The target is a bacterial acyl-CoA thioesterase: MTPDAFARISDFPMTASDKLRYADTDRQGHVNNAVFATFLETGRVEVIVNEGLADVGASFVIARLELDFLAEVNWPGDVEIGTAVKEVGRSSFKLIQKIFQDGKPVANAVTVIVQMNNETRKSHPLTDKAKSRLSELMSPATGS

The starting design is an 80-residue minibinder: GKDFPFSLIVTEDMVELFDANGKKIGVFKPKDDESYLEEFAENLKEYLLKKMGMDEKEAEKIVKSIMKAAKELLKQIQKQ

In silico complex, binder last:
């Protein structure tokens, strides 16, 4: 069995943090599972927006999202979201994400992103710059 | 306990729900109206009550939570 290359938040090449809000809890302090979708978005934005990878006249869209709910998160506190690239295609790429609270994995996700031409609304090939950067994000972070 | 591990797979055309063992326990297509979402929720509640042996209050809470997650994920896909 191959060891998990992304077992800890420090293994991820891209990380983000998000804060749990009281509004996300029920009366018993349990966090609503809908918030995991928000946390995944927080992490995803680091790649699909903040890296500036979309071609002129094109946009990234989500074609498929898989989310495994592993454990509850607890308020108050923060979560950490790790994001890496699993695959790079001609017009698409696949992200892997994990959400941690205090080092405990609470969710996993796989997300298929497609670049779409804004005018034609058909798939639009990734630029060479985007492919190069996405490929760098396939490798675990080099740490101690 | 209070943890109910599950998985959702969401595309523009379909939402699928799986239990912790990978068994598909729900599916709906959000194509034309939200009645599919209501049917999905009712089927999930029946599964939790009968197959998982949950009491009514626990099952309703879990259904509500899963449905909110499914709707939010679908919203992220549909708003692109």
């Amino acid at each position: 069995m191959t060891p998990d290359a992304f077992a800890r938040i420090s293994d991820f090449p891209m990380t983000a943090s998000d804060k749990l809000r009281y509004a996300d809890t029920d009366r018993q302090g349990h966090v609503n599972n809908a918030v995991f979708a928000t946390f995944l978005e927080t992490g995803r934005v680091e790649v699909i927006v903040n890296e500036g990878l979309a071609d002129v006249g094109a946009s990234f869209v989500i074609a498929r999202l898989e989310l495994d709910f592993l454990a509850e998160v607890n308020w108050p506190g923060d979560v950490e979201i790790g994001t890496a690239v699993k695959e790079v295609g001609r017009s698409s790429f696949k992200l892997i994400q994990k959400i941690f609270q205090d080092g405990k994995p609470v969710a996993n996700a796989v997300t298929v992103i497609v670049q779409m031409n804004n005018e034609t609304r058909k798939s639009h090939p990734l630029t060479d710059k985007a492919k190069s950067r996405l490929s760098e994000l396939m490798s675990p972070a080099t740490g101690s | 306990g209070k943890d109910f591990p599950f998985s959702l797979i969401v595309t523009e055309d379909m939402v699928e729900l799986f239990d912790a063992n990978g068994k598909k326990i729900g599916v709906f297509k959000p194509k034309d109206d939200e009645s599919y979402l209501e049917e999905f929720a009712e089927n999930l509640k029946e599964y939790l009550l009968k197959k998982m042996g949950m009491d009514e209050k626990e099952a309703e809470k879990i259904v509500k939570s899963i449905m909110k997650a499914a709707k939010e994920l679908l919203k992220q896909i549909q708003k692109q």

The site spans a target strand (Phe60 to Phe69), the loop after it and a neighbouring helical stretch (Asn33 to Arg44). The binder's first strand pairs with the target strand through backbone hydrogen bonds, while its second helix lies against target Asn33 and Ala37.

All structures and binding outcomes here come from prediction, not measurement. Each variant is built on the running best, initially the starting design, and mutations are carried forward only where stated. Mutations and headings refer to binder positions.

## Variant 1: positions 3 and 68

Carrying p.Asp3Glu and p.Lys68Ser, the binder is predicted to bind like the running best. In the binder's opening loop, Asp3 sits near the like-charged target Glu72; Glu3 keeps the negative charge and only grazes target Leu70 and Ala71. On the binder's second helix, Ser68 gains a hydrogen bond to target Asn32, without evident net benefit.

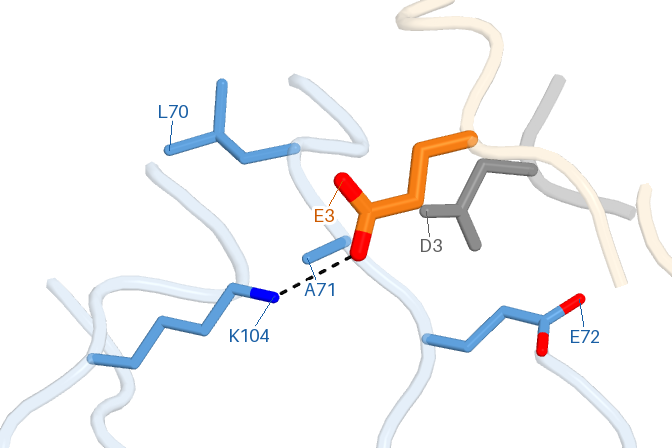
p.Asp3Glu near target Leu70, Ala71 and Glu72, with the old side chain gray, the new one orange and target residues blue. Dashes in these pictures mark polar contacts in a single prediction; the description keeps to bonds found in a majority of the models.

## Variant 2: positions 8 and 61

The variant with p.Leu8Tyr and p.Lys61Ser is predicted to bind far less strongly than the running best. Binder Tyr8 keeps leucine's backbone bond to target Leu67 and its packing against target Phe69. The short binder Ser61, however, loses lysine's salt bridge to target Asp26 and hydrogen bond to target His30. Either mutation could be responsible.

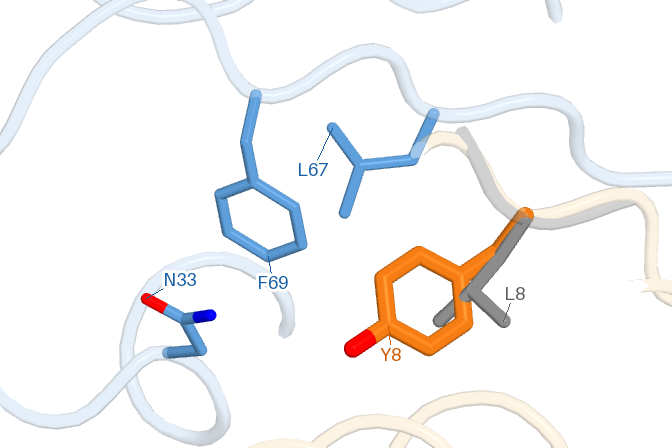
p.Leu8Tyr beside target Asn33, Leu67 and Phe69.

## Variant 3: positions 3 and 5

The p.Asp3Phe and p.Pro5Lys variant, set against the running best, is a stronger predicted binder. Binder Phe3 packs along target Phe69, Leu70, Ala71 and Glu72, and binder Lys5 rests on target Leu70, which proline only brushed. Trading charge repulsion for a broad nonpolar contact plausibly helps, though the mutations are not tested separately. Both are carried forward.

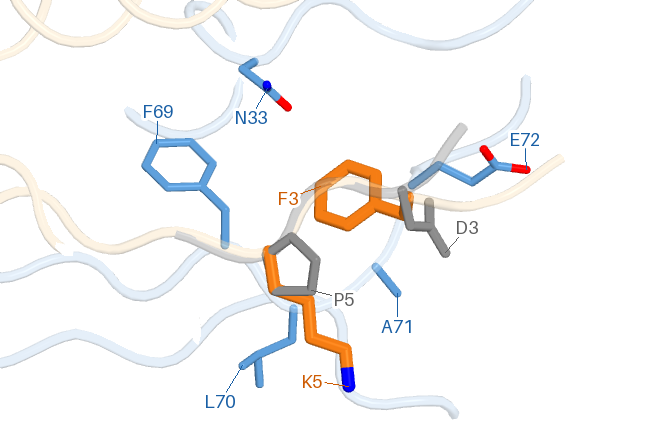
p.Asp3Phe and p.Pro5Lys beside target Phe69 to Glu72.

## Variant 4: positions 8 and 12

Given p.Leu8Phe and p.Glu12Met, the variant is expected to fall short of the running best. Binder Phe8 keeps leucine's contacts, and Met12, like glutamate, hardly reaches target Ala63. Binder Ala69 loses its packing against target Phe69, so the larger ring may be crowding that spot.

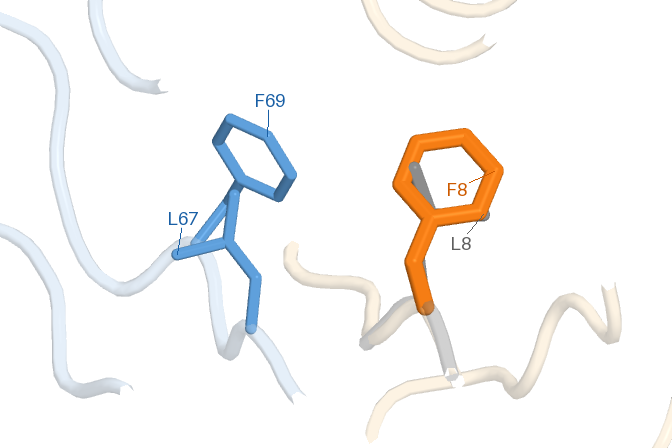
p.Leu8Phe beside target Leu67 and Phe69.

## Variant 5: positions 8 and 12

Benchmarked against the running best, the p.Leu8Arg and p.Glu12Asp variant ranks far lower for predicted binding. No reliable bound arrangement emerges, so contacts cannot be compared. The likely problem is a charge placed where binder Leu8 meets the nonpolar target Phe69.

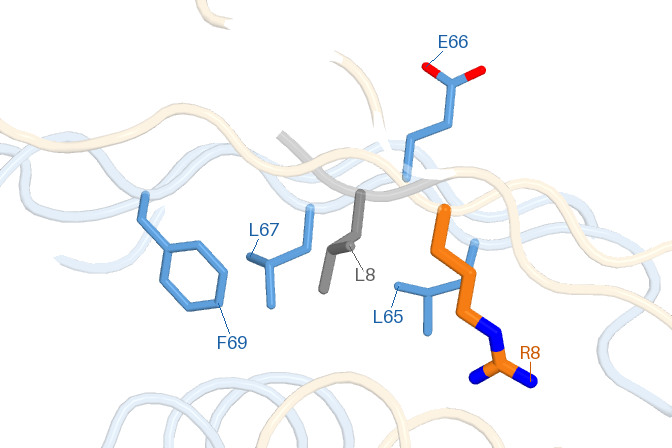
p.Leu8Arg with target Leu65 to Leu67 and Phe69.

## Variant 6: positions 7 and 18

The predicted effect of p.Ser7Thr and p.Phe18Tyr on binding, judged against the running best, is a reduction. Binder Thr7 hydrogen-bonds to and packs against target Asp68 just as serine does. Position 18, on the binder's second strand, makes no lasting target contact with either side chain. The contacts do not explain the loss.

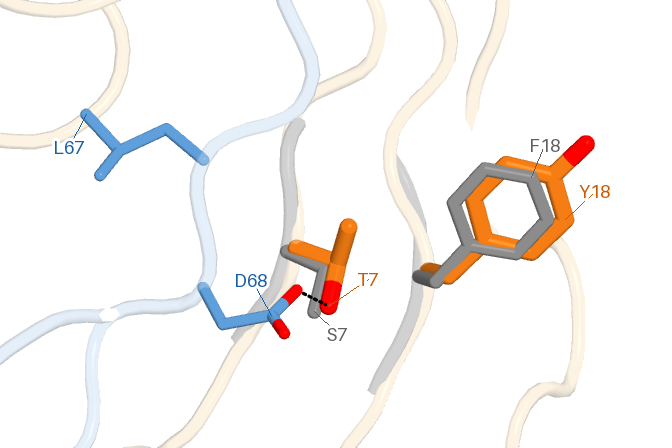
p.Ser7Thr beside target Leu67 and Asp68.

## Variant 7: positions 3 and 61

Carrying p.Phe3Pro and p.Lys61Ala, the binder is modelled as binding worse than the running best. Binder Pro3 gives up the packing along target Phe69 to Glu72. Binder Ala61 loses the salt bridge to target Asp26 and a hydrogen bond to target Gln28. Both losses may contribute.

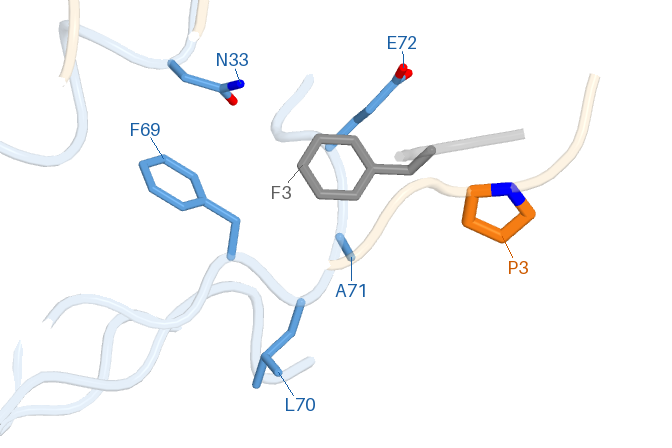
p.Phe3Pro near target Phe69 to Glu72.

## Variant 8: positions 7 and 69

With p.Ser7Trp and p.Ala69Leu, computed binding is weaker than for the running best. Binder Trp7 lies against target Asp68 without serine's hydrogen bond. Binder Leu69 reaches target Ala34, Ala37 and Leu67 but leaves target Phe69, while binder Phe6, Leu8 and Glu72 each lose packing. The added bulk seems to displace existing contacts.

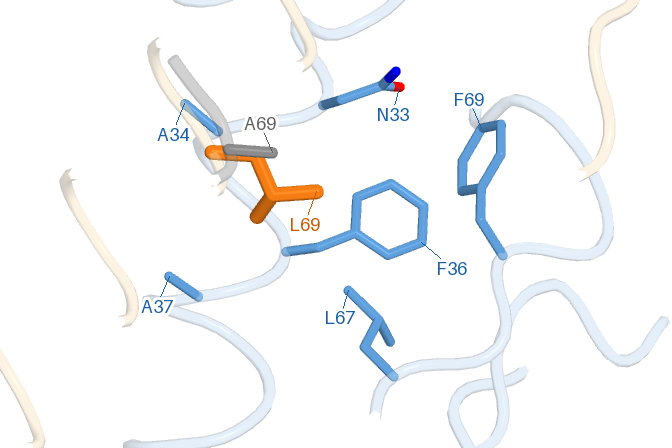
p.Ala69Leu among target Asn33, Ala34, Ala37, Leu67 and Phe69.

## Variant 9: positions 7 and 68

The p.Ser7Glu and p.Lys68Arg variant, set against the running best, is a weaker predicted binder. Binder Glu7 loses the hydrogen bond to target Asp68 and brings a negative charge close to both that residue and target Glu66. This repulsion is the likelier cause, since binder Arg68, like lysine, only skims target Asn32 and Ala34.

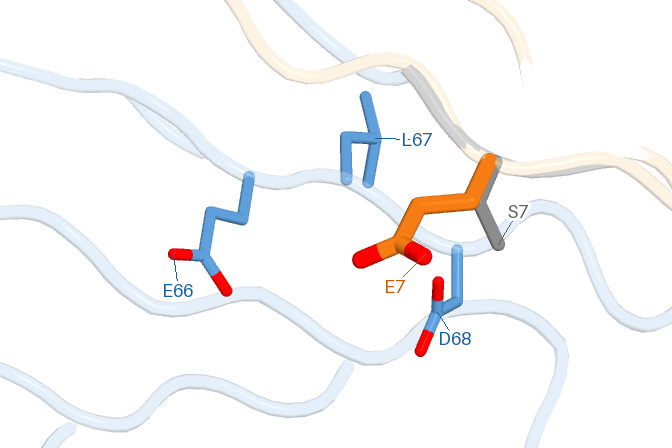
p.Ser7Glu beside target Glu66, Leu67 and Asp68.

## Variant 10: positions 3 and 12

Given p.Phe3Val and p.Glu12Asp, the variant is expected to trail the running best. Binder Val3 still packs against target Glu72 but no longer against Phe69, Leu70 or Ala71, and binder Asp12 stays marginal at target Ala63. Valine is probably too small to cover the target loop.

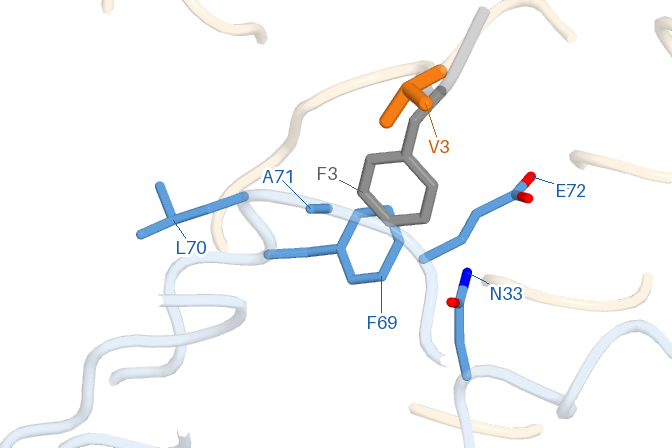
p.Phe3Val near target Phe69 to Glu72.

## Variant 11: positions 8 and 11

Benchmarked against the running best, the p.Leu8Phe and p.Thr11Asn variant ranks far lower for predicted binding. Binder Phe8 again keeps its own contacts while binder Ala69 loses target Phe69. Binder Asn11 only grazes target Arg64, where threonine packs, and binder Ile9 loses that arginine too. Asparagine suits strands less well than threonine, which may loosen this end of the pairing.

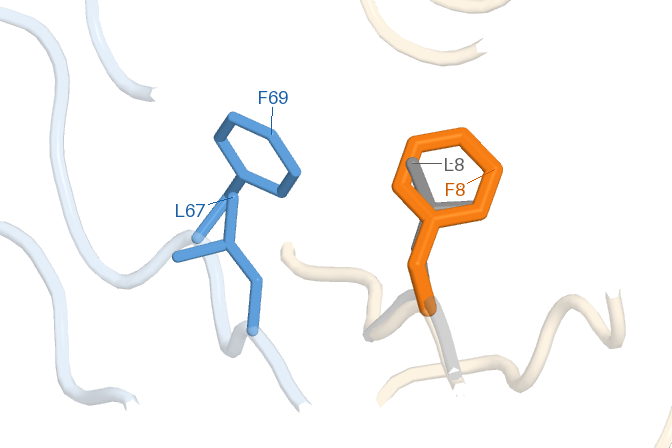
p.Leu8Phe beside target Leu67 and Phe69.

## Variant 12: positions 6 and 61

The predicted effect of p.Phe6Lys and p.Lys61Tyr, judged against the running best, is neutral. Binder Lys6 keeps the backbone bond and packing with target Phe69, and hydrogen-bonds to target Asn33 instead of packing on it. Binder Tyr61 trades the salt bridge for packing against target Asp26 and hydrogen bonds to target Asp26 and Asn32. The new polar contacts may offset those lost.

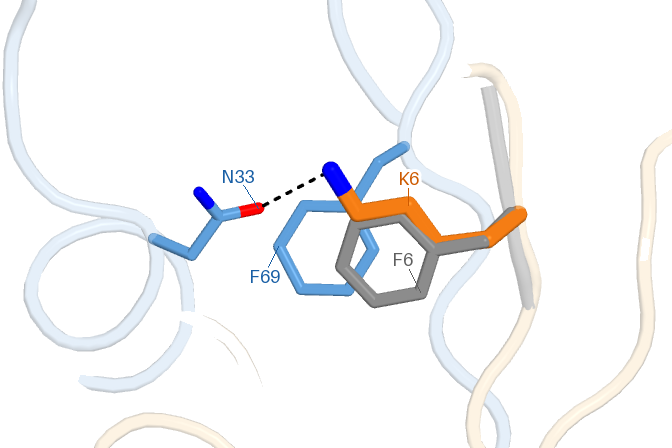
p.Phe6Lys beside target Asn33 and Phe69.

## Variant 13: positions 73 and 79

Carrying p.Leu73Met and p.Lys79Val, the binder is predicted to match the running best. On its second helix, Met73 keeps the nonpolar packing against target Leu65 and Leu67 but loses target Ala37, and Val79 gives up the salt bridge to target Glu41. Neither lost contact appears essential.

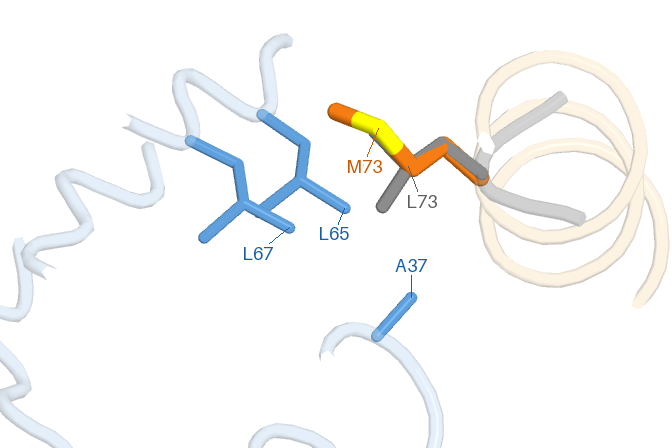
p.Leu73Met near target Ala37, Leu65 and Leu67.

## Variant 14: positions 6 and 68

The variant with p.Phe6Asn and p.Lys68Arg is computed to bind about as strongly as the running best. Binder Asn6 loses the ring's packing against target Asn33 and Phe69 but retains the backbone bond to Phe69, and binder Arg68 remains peripheral. Position 6 appears not to need an aromatic ring.

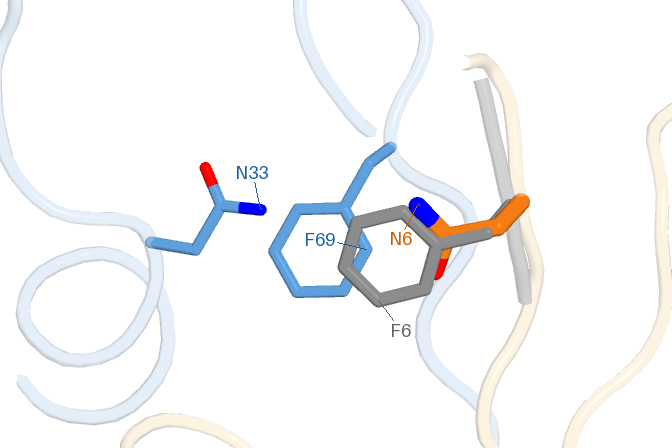
p.Phe6Asn beside target Asn33 and Phe69.

## Variant 15: positions 66 and 79

The p.Ile66Ala and p.Lys79Arg variant, set against the running best, is a stronger predicted binder. Binder Ala66 just reaches target Asn33, whereas isoleucine has no lasting target contact, and neighbouring binder Ser65 gains packing and a hydrogen bond there. Binder Arg79 keeps the salt bridge to target Glu41, although binder Glu72 now approaches that like charge. The helix may settle more snugly, but similar Ser65 contacts appear in variants that do not improve, so the cause is uncertain. Both mutations are carried forward.

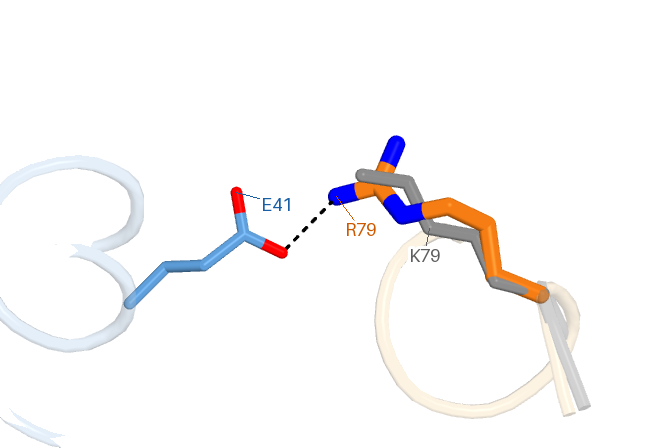
p.Lys79Arg beside target Glu41.

## Variant 16: positions 6 and 9

Given p.Phe6Leu and p.Ile9Val, the variant is expected to fall far short of the running best. Binder Leu6 keeps its contacts with target Phe69 but loses Asn33, and binder Val9 still packs against target Arg64 and Glu66. Elsewhere, binder Lys61 loses target Asp26 and Gln28, suggesting a shifted fit. The local contacts do not explain so large a drop.

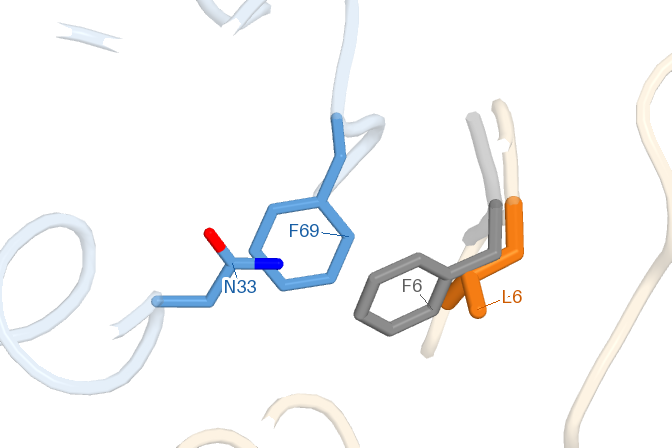
p.Phe6Leu beside target Asn33 and Phe69.

## Variant 17: positions 18 and 77

Benchmarked against the running best, the p.Phe18Tyr and p.Ile77Val variant ranks about equally for predicted binding. Binder Tyr18 stays out of the interface, and the shorter binder Val77 keeps target Ile62 but loses Leu65. This tolerance of Tyr18 hints that p.Ser7Thr caused the loss in variant 6.

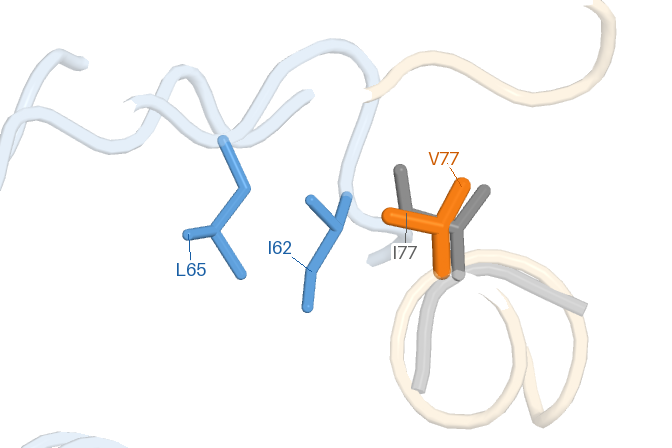
p.Ile77Val near target Ile62 and Leu65.

## What the predictions favor

The overall best carries p.Asp3Phe, p.Pro5Lys, p.Ile66Ala and p.Lys79Arg, and is predicted to bind far better than the starting design, with a confidently modelled interface.

Its sequence is: GKFFKFSLIVTEDMVELFDANGKKIGVFKPKDDESYLEEFAENLKEYLLKKMGMDEKEAEKIVKSAMKAAKELLKQIQRQ

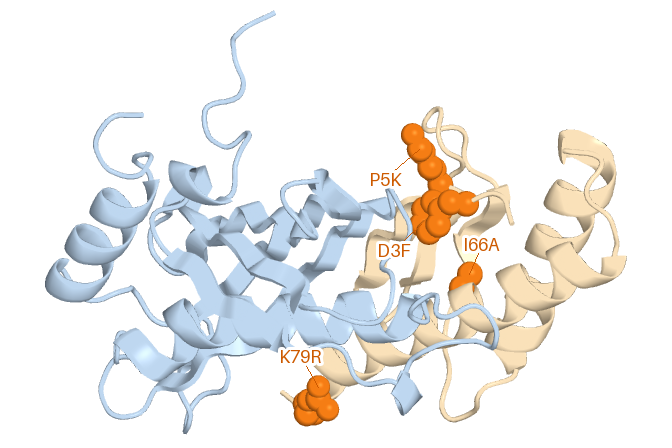
The final complex, with the target pale blue, the binder pale orange and side chains that differ from the start as orange spheres.

The predictions favor a binder strand whose positions 6, 8 and 10 make backbone hydrogen bonds to target Phe69, Leu67 and Leu65. Along it they favor a small hydrogen-bonding serine at 7, leucine at 8, and Ile9 and Thr11 against target Arg64, while position 6 accepts lysine or asparagine. Ahead of the strand, they favor a large aromatic side chain at 3 covering the target loop, accompanied by Lys5.

On the binder's helix, they favor a long side chain at 61 that can bond to target Asp26, small residues at 65, 66 and 69 near target Asn33, nonpolar ones at 73 and 77, and Arg79 facing target Glu41. Binder Gln76 hydrogen-bonds to target Arg44 but is never varied.

Because mutations come in pairs, these preferences are inferences. The predictions argue against aromatic or charged residues at binder position 8, negative charge near target Glu66, Asp68 and Glu72, extra bulk at binder positions 7 and 69, and small side chains at binder positions 3 and 61.